# Shaping a minibinder against a NifU family protein

A cysteine sits in a loop at this binding site, beside helices bearing tyrosines and arginines. It belongs to our target, a SUF system NifU family Fe-S cluster assembly protein from a Deltaproteobacteria bacterium.

The target sequence: MLSTADPLDALYRDVVLEHYRKPRNRKPLNHPSASALVQNPLCGDQVRVEIRLERDRLSEVSVRARGCSITVAAGSVMTELVRGCSAQEVRGLMTALRQIVYGEPAASALDDRLRAFARVAQLPARERCALLPWEGLVQALESDSSAA

The starting minibinder, 74 residues long: SLKEKLKKFFIKEAKKNPPYMAVLIFKKEAEENGVSERTAKRYAKEFAGFFIKNAKLSRQDKEEFVKLLKGLDQ

A model of the two together, with the target as the first chain:
């Protein structure tokens, strides 16, 4: 259950709970390159993602999430992981997170902040909560007309 | 009172979060308000019991809360 001896529970607590209670990078960007608003139709969670691109890499990312703690924490973690990433690198990280939250085999050299979401595979119907901010980021990256 | 404030906080978080997260969030909030771990566990059991009795929960969420409450006794 909620055992302090379980390393997965400790990692989840150190990352997911922290990022829920103290979410990072929530301030709106002054001059975003693109933005997206996404919603989980099952639970109504909403995420607004704003990005700034420099040389096709993310120089700044802002996320404002409204919903469950998993969505809020996932958005906060995302903003830290994707700084400096290309769109392709973002898709790779999202694929890894999807594998983690669905309990599928994933690469062993993943950042602990992604691995922290492995507990989500044990929670009914919460996989989409973890992925929603990443869907918003991908949508923002795809909607940047200057990159088309 | 602090207990009433914490009860309202628990119910708010439990409405929008999985049961296990609601308990974790609550325990951290109680800790930051100076409530001992023993007292926080007791409050979590009481407030979860109230929430289960009075809220519309899916079968899965009810079962998860019941499992969590049993774990708090250990």
């Amino acid at each position: 259950m909620l055992s302090t001896a379980d390393p997965l529970d400790a990692l989840y607590r150190d990352v997911v709970l922290e990022h829920y209670r103290k979410p990072r990078n929530r301030k709106p960007l002054n001059h975003p390159s693109a933005s997206a608003l996404v919603q989980n139709p099952l639970c109504g969670d909403q995420v607004r993602v704003e990005i700034r691109l420099e040389r096709d890499r993310l120089s700044e990312v802002s996320v404002r999430a409204r919903g469950c703690s998993i969505t809020v924490a996932a958005g906060s973690v995302m903003t830290e992981l994707v700084r400096g990433c290309s769109a392709q690198e973002v898709r790779g990280l999202m694929t890894a997170l999807r594998q983690i939250v669905y309990g599928e085999p994933a690469a062993s050299a993943l950042d602990d902040r992604l691995r922290a979401f492995a507990r989500v595979a044990q929670l009914p119907a919460r996989e989409r909560c973890a992925l929603l901010p990443w869907e918003g980021l991908v949508q923002a990256l795809e909607s940047d007309s200057s990159a088309a | 009172s602090l207990k009433e404030k914490l009860k309202k906080f628990f119910i708010k978080e439990a409405k929008k979060n999985p049961p296990y997260m609601a308990v974790l969030i609550f325990k951290k909030e109680a800790e930051e308000n100076g409530v001992s771990e023993r007292t926080a566990k007791r409050y979590a059991k009481e407030f979860a019991g109230f929430f289960i009795k009075n809220a519309k929960l899916s079968r899965q969420d009810k079962e998860e809360f019941v499992k969590l409450l049993k774990g708090l006794d250990q």

However plausible they look, all the structures and binding effects here are computed, not measured. Each mutant is built from the best design so far, the incumbent, and compared with it. Swaps always refer to the binder.

## 1. L24->F/E29->V

In binder helix 2, L24 rests on target Y12, and E29 forms a salt bridge with target R21. Is this mutant worth pursuing for binding?

No, it is predicted to bind worse, and it has no reliable pose. Valine cannot pair with arginine, and phenylalanine may crowd the interface; either could be responsible.

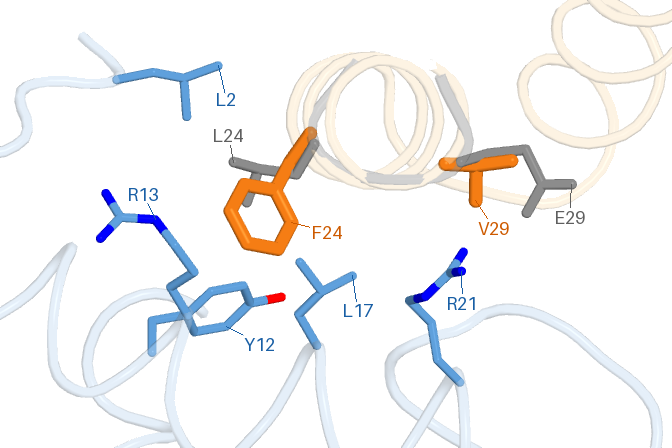
L24->F/E29->V overlaid on the earlier pose near target Y12 and R21, with old side chains gray, new ones orange and target residues blue. Throughout, dashed lines are the polar contacts of just the one model drawn; the text follows the consensus of the predictions, so the two can differ.

## 2. Y20->Q/K28->A/K62->Q

Binder Y20, in helix 2, lies against target L2, Y12 and R119, and binder K28 against target L17 and R21. K62, in helix 4, makes no lasting contact. Which direction does predicted binding move?

Sharply upward, making this the incumbent. Binder Q20 touches target M1 and L2 and hydrogen-bonds to the L2 backbone. A28 sits against target R21, Q62 stays clear, and binder K16 gains a backbone hydrogen bond with target R126. Removing a positive charge beside R21 plausibly helps, though the swaps share the credit.

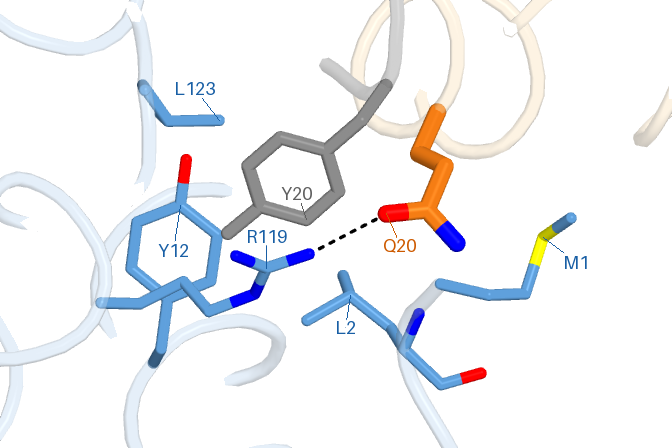
Y20->Q with target M1, L2, Y12 and R119.

## 3. L24->G/L68->I

Binder L24 now leans on target R13, while L68, in helix 4, touches target M1. Are these swaps expected to strengthen binding?

No, they are predicted to weaken it greatly, and no dependable pose emerges. Glycine removes the contacting side chain and tends to loosen helices, while isoleucine, branched near the backbone, may also fit poorly.

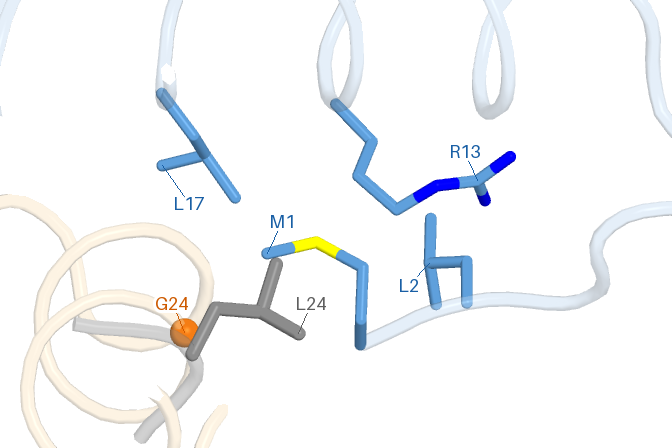
L24->G with target L2, R13 and L17.

## 4. Q20->Y/M21->F

Binder Q20 holds the target's first two residues, and neighbouring M21 nestles against target Y12 and V16. What do two aromatic rings do to binding?

They severely impair it in the prediction, leaving the pose uncertain. Tyrosine was accommodated at 20 in the starting design, so suspicion falls on phenylalanine, which may not fit where flexible methionine does.

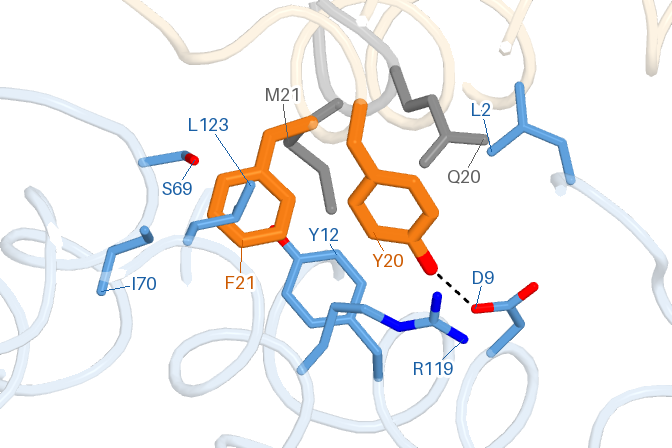
Q20->Y/M21->F with target L2, Y12, S69 and I70.

## 5. L24->E/F50->Y

Binder L24 contacts target R13; F50, in helix 3, has no persistent target partner. Does predicted binding drop?

No, it climbs, and both swaps join the incumbent. E24 still lies against R13, Y50 stays off the target, and binder A28 picks up target L17. An acid beside arginine makes electrostatic sense, but no salt bridge appears, and Y50 could contribute indirectly.

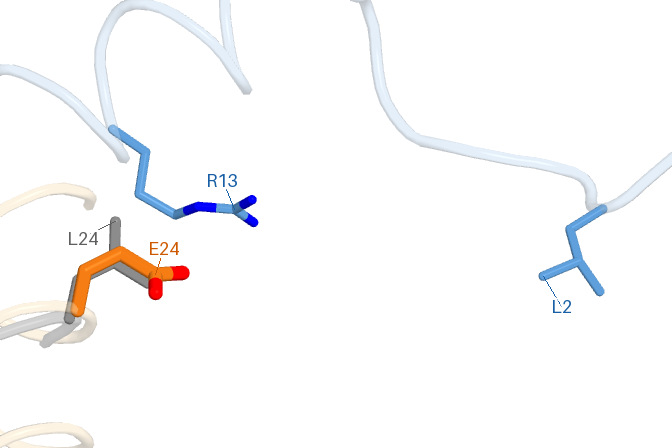
L24->E with target L2 and R13.

## 6. E13->D/I25->N/A28->P

E13, in binder helix 1, rests on target Y20 and hydrogen-bonds to it. In helix 2, I25 covers target L17 and Y20, and A28 meets target L17 and R21. Is this mutant worth pursuing?

No, it is predicted to bind far worse, with no settled pose. Aspartate shortens the reach, asparagine puts a polar group on a greasy patch, and proline disrupts helices. Any of these might suffice.

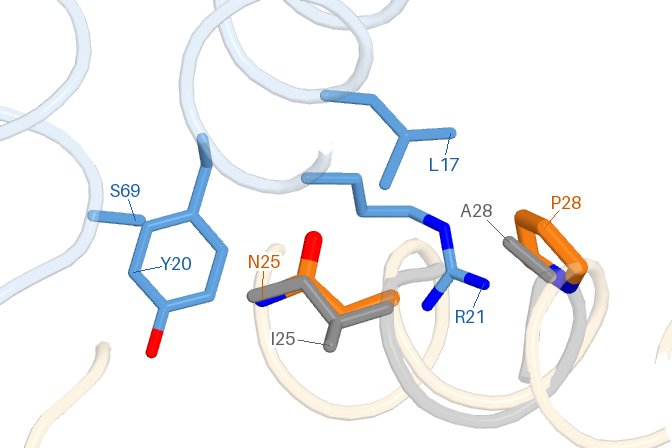
I25->N/A28->P overlaid on the earlier pose, with target L17, Y20 and R21.

## 7. Q20->Y/E31->K

In the present incumbent, binder Q20 only grazes target R119. E31, in helix 2, has no steady contact. Which way does predicted binding go?

Upward, and both swaps are carried forward. The restored tyrosine lies against target L2, Y12 and R13, while K31 finds no lasting partner. The broad ring probably fills space that glutamine left open, although K31 may contribute. This also suggests that mutant 2 gained from something other than losing tyrosine.

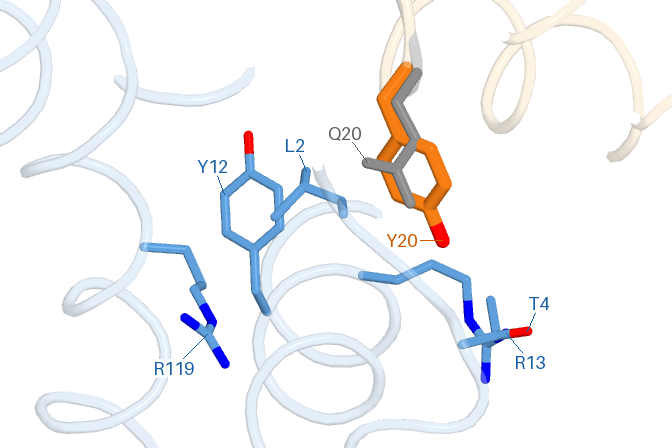
Q20->Y with target L2, Y12, R13 and R119.

## 8. K16->A/E24->R/E29->L

K16, in binder helix 1, touches target C68, hydrogen-bonds to target Y20 and makes a backbone hydrogen bond with target R126. Binder E24 and E29 face target R13 and R21. Is binding predicted to strengthen?

No, it is expected to become much weaker, and the binder cannot be placed with confidence. Alanine lacks lysine's reach, leucine cannot form the salt bridge, and arginine at 24 would face another arginine.

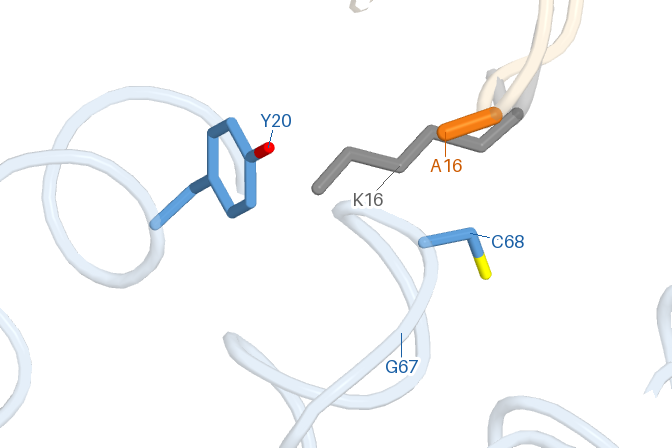
K16->A overlaid on the earlier pose, with target Y20, G67 and C68.

## 9. Y20->D/A55->N

Binder Y20 spans target L2, Y12 and R13, whereas A55, in a loop, makes no regular contact. What does this pair do to binding?

It impairs predicted binding. D20 merely brushes target Y12 and R119, and N55 remains uninvolved. The lost ring surface is the likelier cause: even with arginines nearby, a short acid seems a poor substitute.

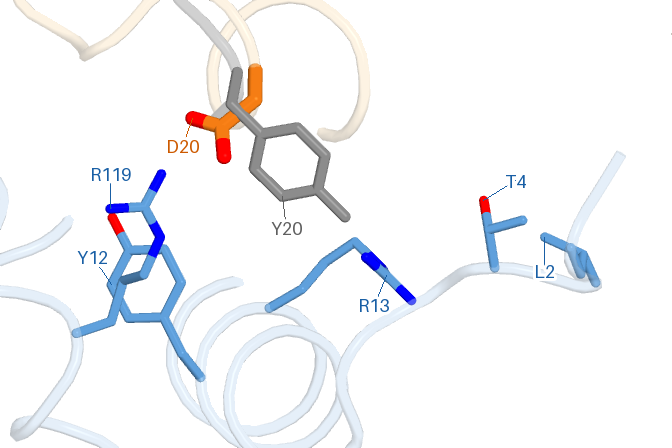
Y20->D with target L2, Y12, R13 and R119.

## 10. E24->K/A28->V

Binder E24 adjoins target R13, and binder A28 sits against target L17 and R21. Does predicted binding drop?

Yes, steeply, and no trustworthy pose remains. Lysine may be repelled by R13, while valine is bulkier than alanine and less comfortable in a helix.

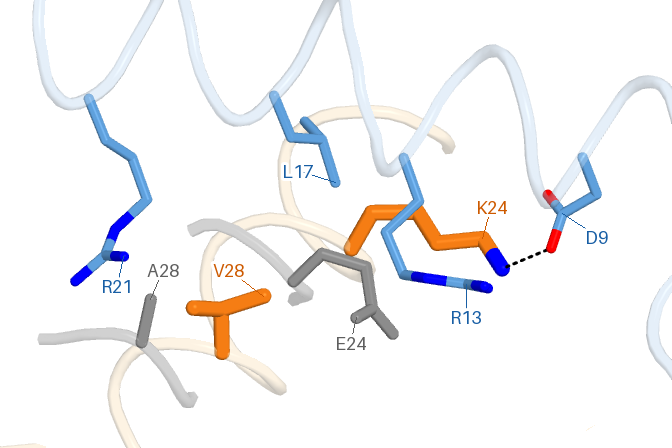
E24->K/A28->V with target R13, L17 and R21.

## 11. Y20->D/I25->Y

Binder Y20 contacts target L2, Y12 and R13; binder I25 contacts target L17 and Y20. Is this mutant worth pursuing?

No, its predicted binding is far worse and its pose unresolved. Mutant 9 carried D20 with a smaller loss, so tyrosine at 25 probably adds damage, perhaps by overfilling the space.

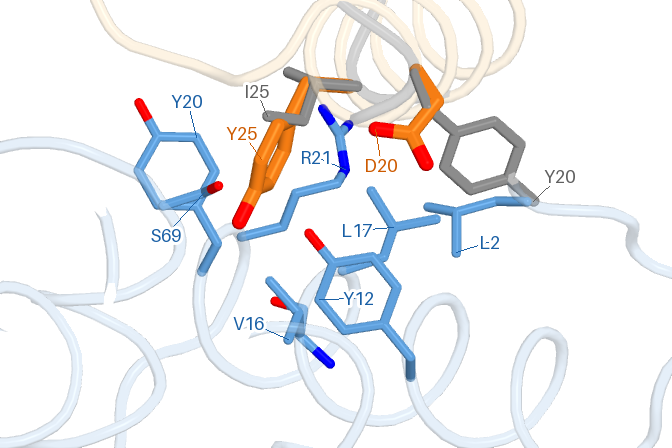
Y20->D/I25->Y overlaid on the earlier pose, with target Y12, L17 and Y20.

## 12. E13->Y/A28->Q

Binder E13 hydrogen-bonds to target Y20, and binder A28 lies against target L17 and R21. In which direction does predicted binding move?

Far downward, with no convincing pose. Tyrosine is unlikely to reproduce the carboxylate's hydrogen bond, and glutamine needs more room than alanine. Their effects cannot be separated.

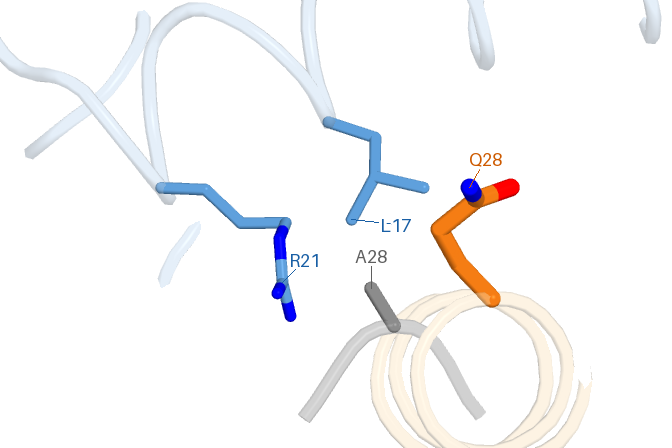
A28->Q with target L17 and R21.

## 13. M21->A/E29->K

Binder M21 rests on target Y12 and V16, and binder E29 pairs with target R21. Are these swaps expected to strengthen binding?

No, a large loss is predicted, and the placement is unreliable. Alanine would leave a hydrophobic gap, while lysine would turn attraction to R21 into repulsion.

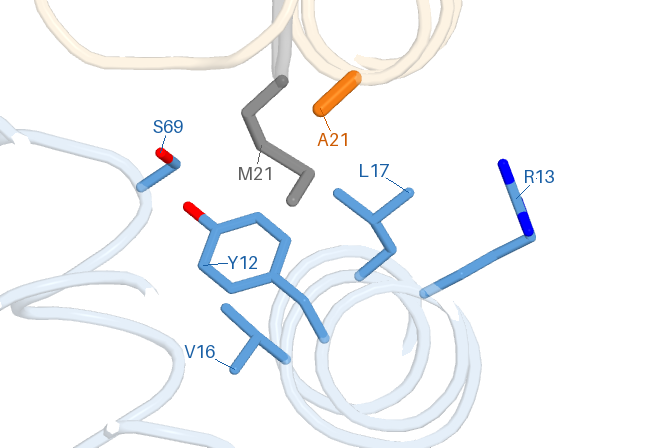
M21->A with target Y12, V16 and L17.

## 14. P18->W/A28->E

P18, in the loop before binder helix 2, tucks against target I70, L123 and R126. Binder A28 touches target L17 and R21. What happens to binding?

It is badly impaired in the prediction, with no clear pose. Tryptophan may overflow the niche and remove proline's restraint on the loop. Glutamate might suit R21, but would also bring charge against L17.

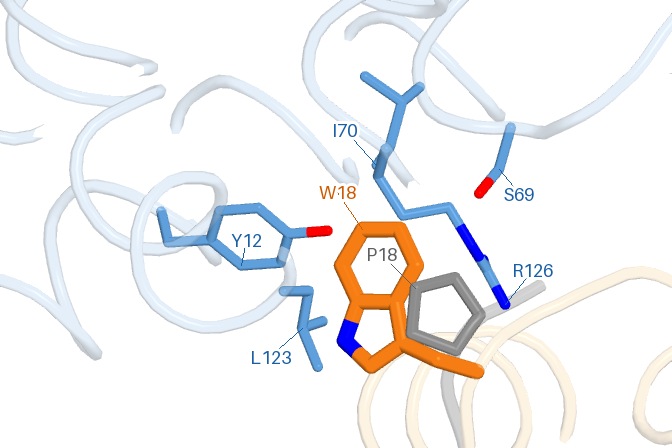
P18->W with target I70, L123 and R126.

## 15. E13->D/E29->D

Binder E13 both hydrogen-bonds to and rests on target Y20, while binder E29 bridges to target R21. If each loses one carbon but keeps its charge, does predicted binding drop?

Yes, heavily. D13 keeps the hydrogen bond and D29 the salt bridge; only the packing on Y20 disappears. The contacts hardly explain so large a fall, though aspartate's shorter reach and weaker taste for helices may matter.

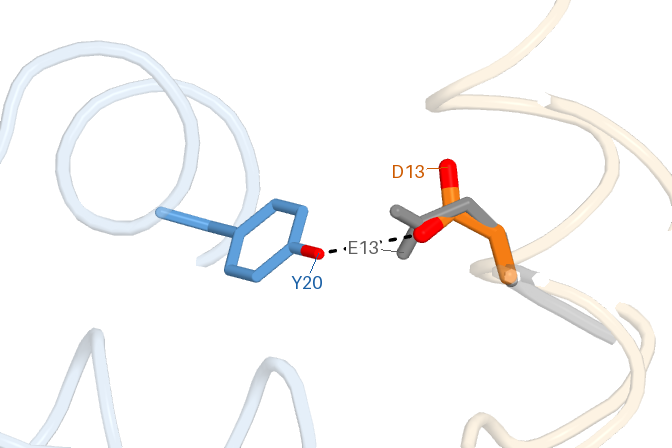
E13->D with target Y20.

## 16. Y20->W/E64->K

Binder Y20 lies across target L2, Y12 and R13. E64, in helix 4, has no steady partner on the target. Is this mutant worth pursuing?

No, it is expected to bind much worse, and its pose is doubtful. Tryptophan may be too large, or the added positive charge may be unwelcome near an arginine-rich site.

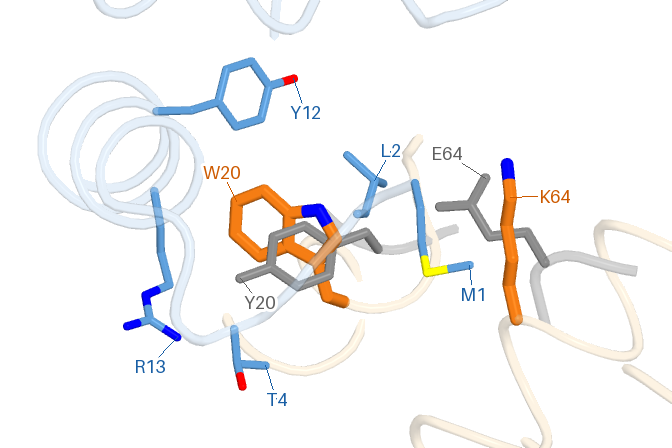
Y20->W/E64->K with target L2, Y12 and R13.

## 17. Y20->D/A28->K

Binder Y20 covers target L2, Y12 and R13, and binder A28 meets target L17 and R21. Which direction does predicted binding take?

Steeply downward, without a credible pose. The loss exceeds that of mutant 9, which also had D20, suggesting that lysine beside R21 is an extra burden, even though the starting design accommodated it.

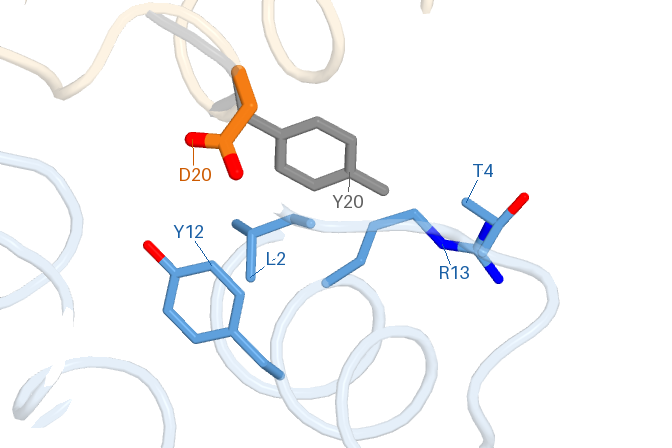
Y20->D overlaid on the earlier pose, with target L2, Y12 and R13.

## What this target wants

The best design is mutant 7, which has a confidently modelled interface and is predicted to bind far better than the start. It carries L24->E/K28->A/E31->K/F50->Y/K62->Q, with position 20 back at tyrosine.

Its sequence: SLKEKLKKFFIKEAKKNPPYMAVEIFKAEAKENGVSERTAKRYAKEFAGYFIKNAKLSRQDQEEFVKLLKGLDQ

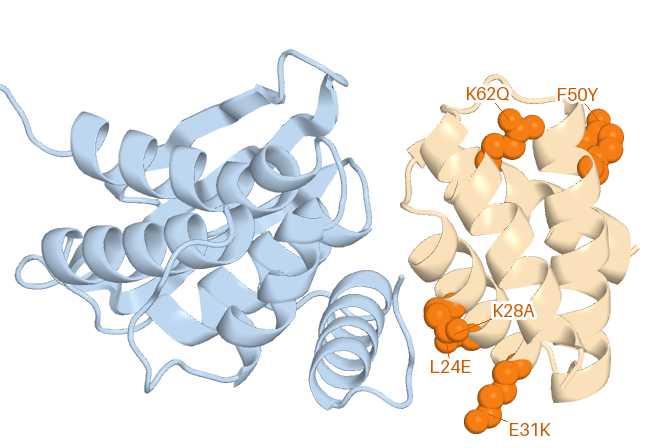
The final complex, with the target pale blue, the binder pale orange and side chains that differ from the start as orange spheres.

Because swaps always came in groups, individual preferences remain inferences. Along binder helix 2, the predictions favor well-fitted packing: tyrosine at 20 against target L2, Y12 and R13, flexible methionine at 21 against target Y12 and V16, isoleucine at 25 against target L17 and Y20, and little alanine at 28. Around these they favor glutamates, with E24 beside target R13, and E29 and E32 paired with target R21.

Outside that helix, the favored design keeps E13 and K16 hydrogen-bonded to target Y20, N17 hydrogen-bonded to target S69, compact P18 against target I70, L123 and R126, and Q60 on target P124. Binder N17, E32 and Q60 were never varied.

The predictions argue against positive charges facing the target's arginines, larger rings at binder positions 18, 20, 21 and 25, stripping away the side chains at 20 and 21, glycine or proline within helix 2, and shortening E13 and E29 together to aspartate.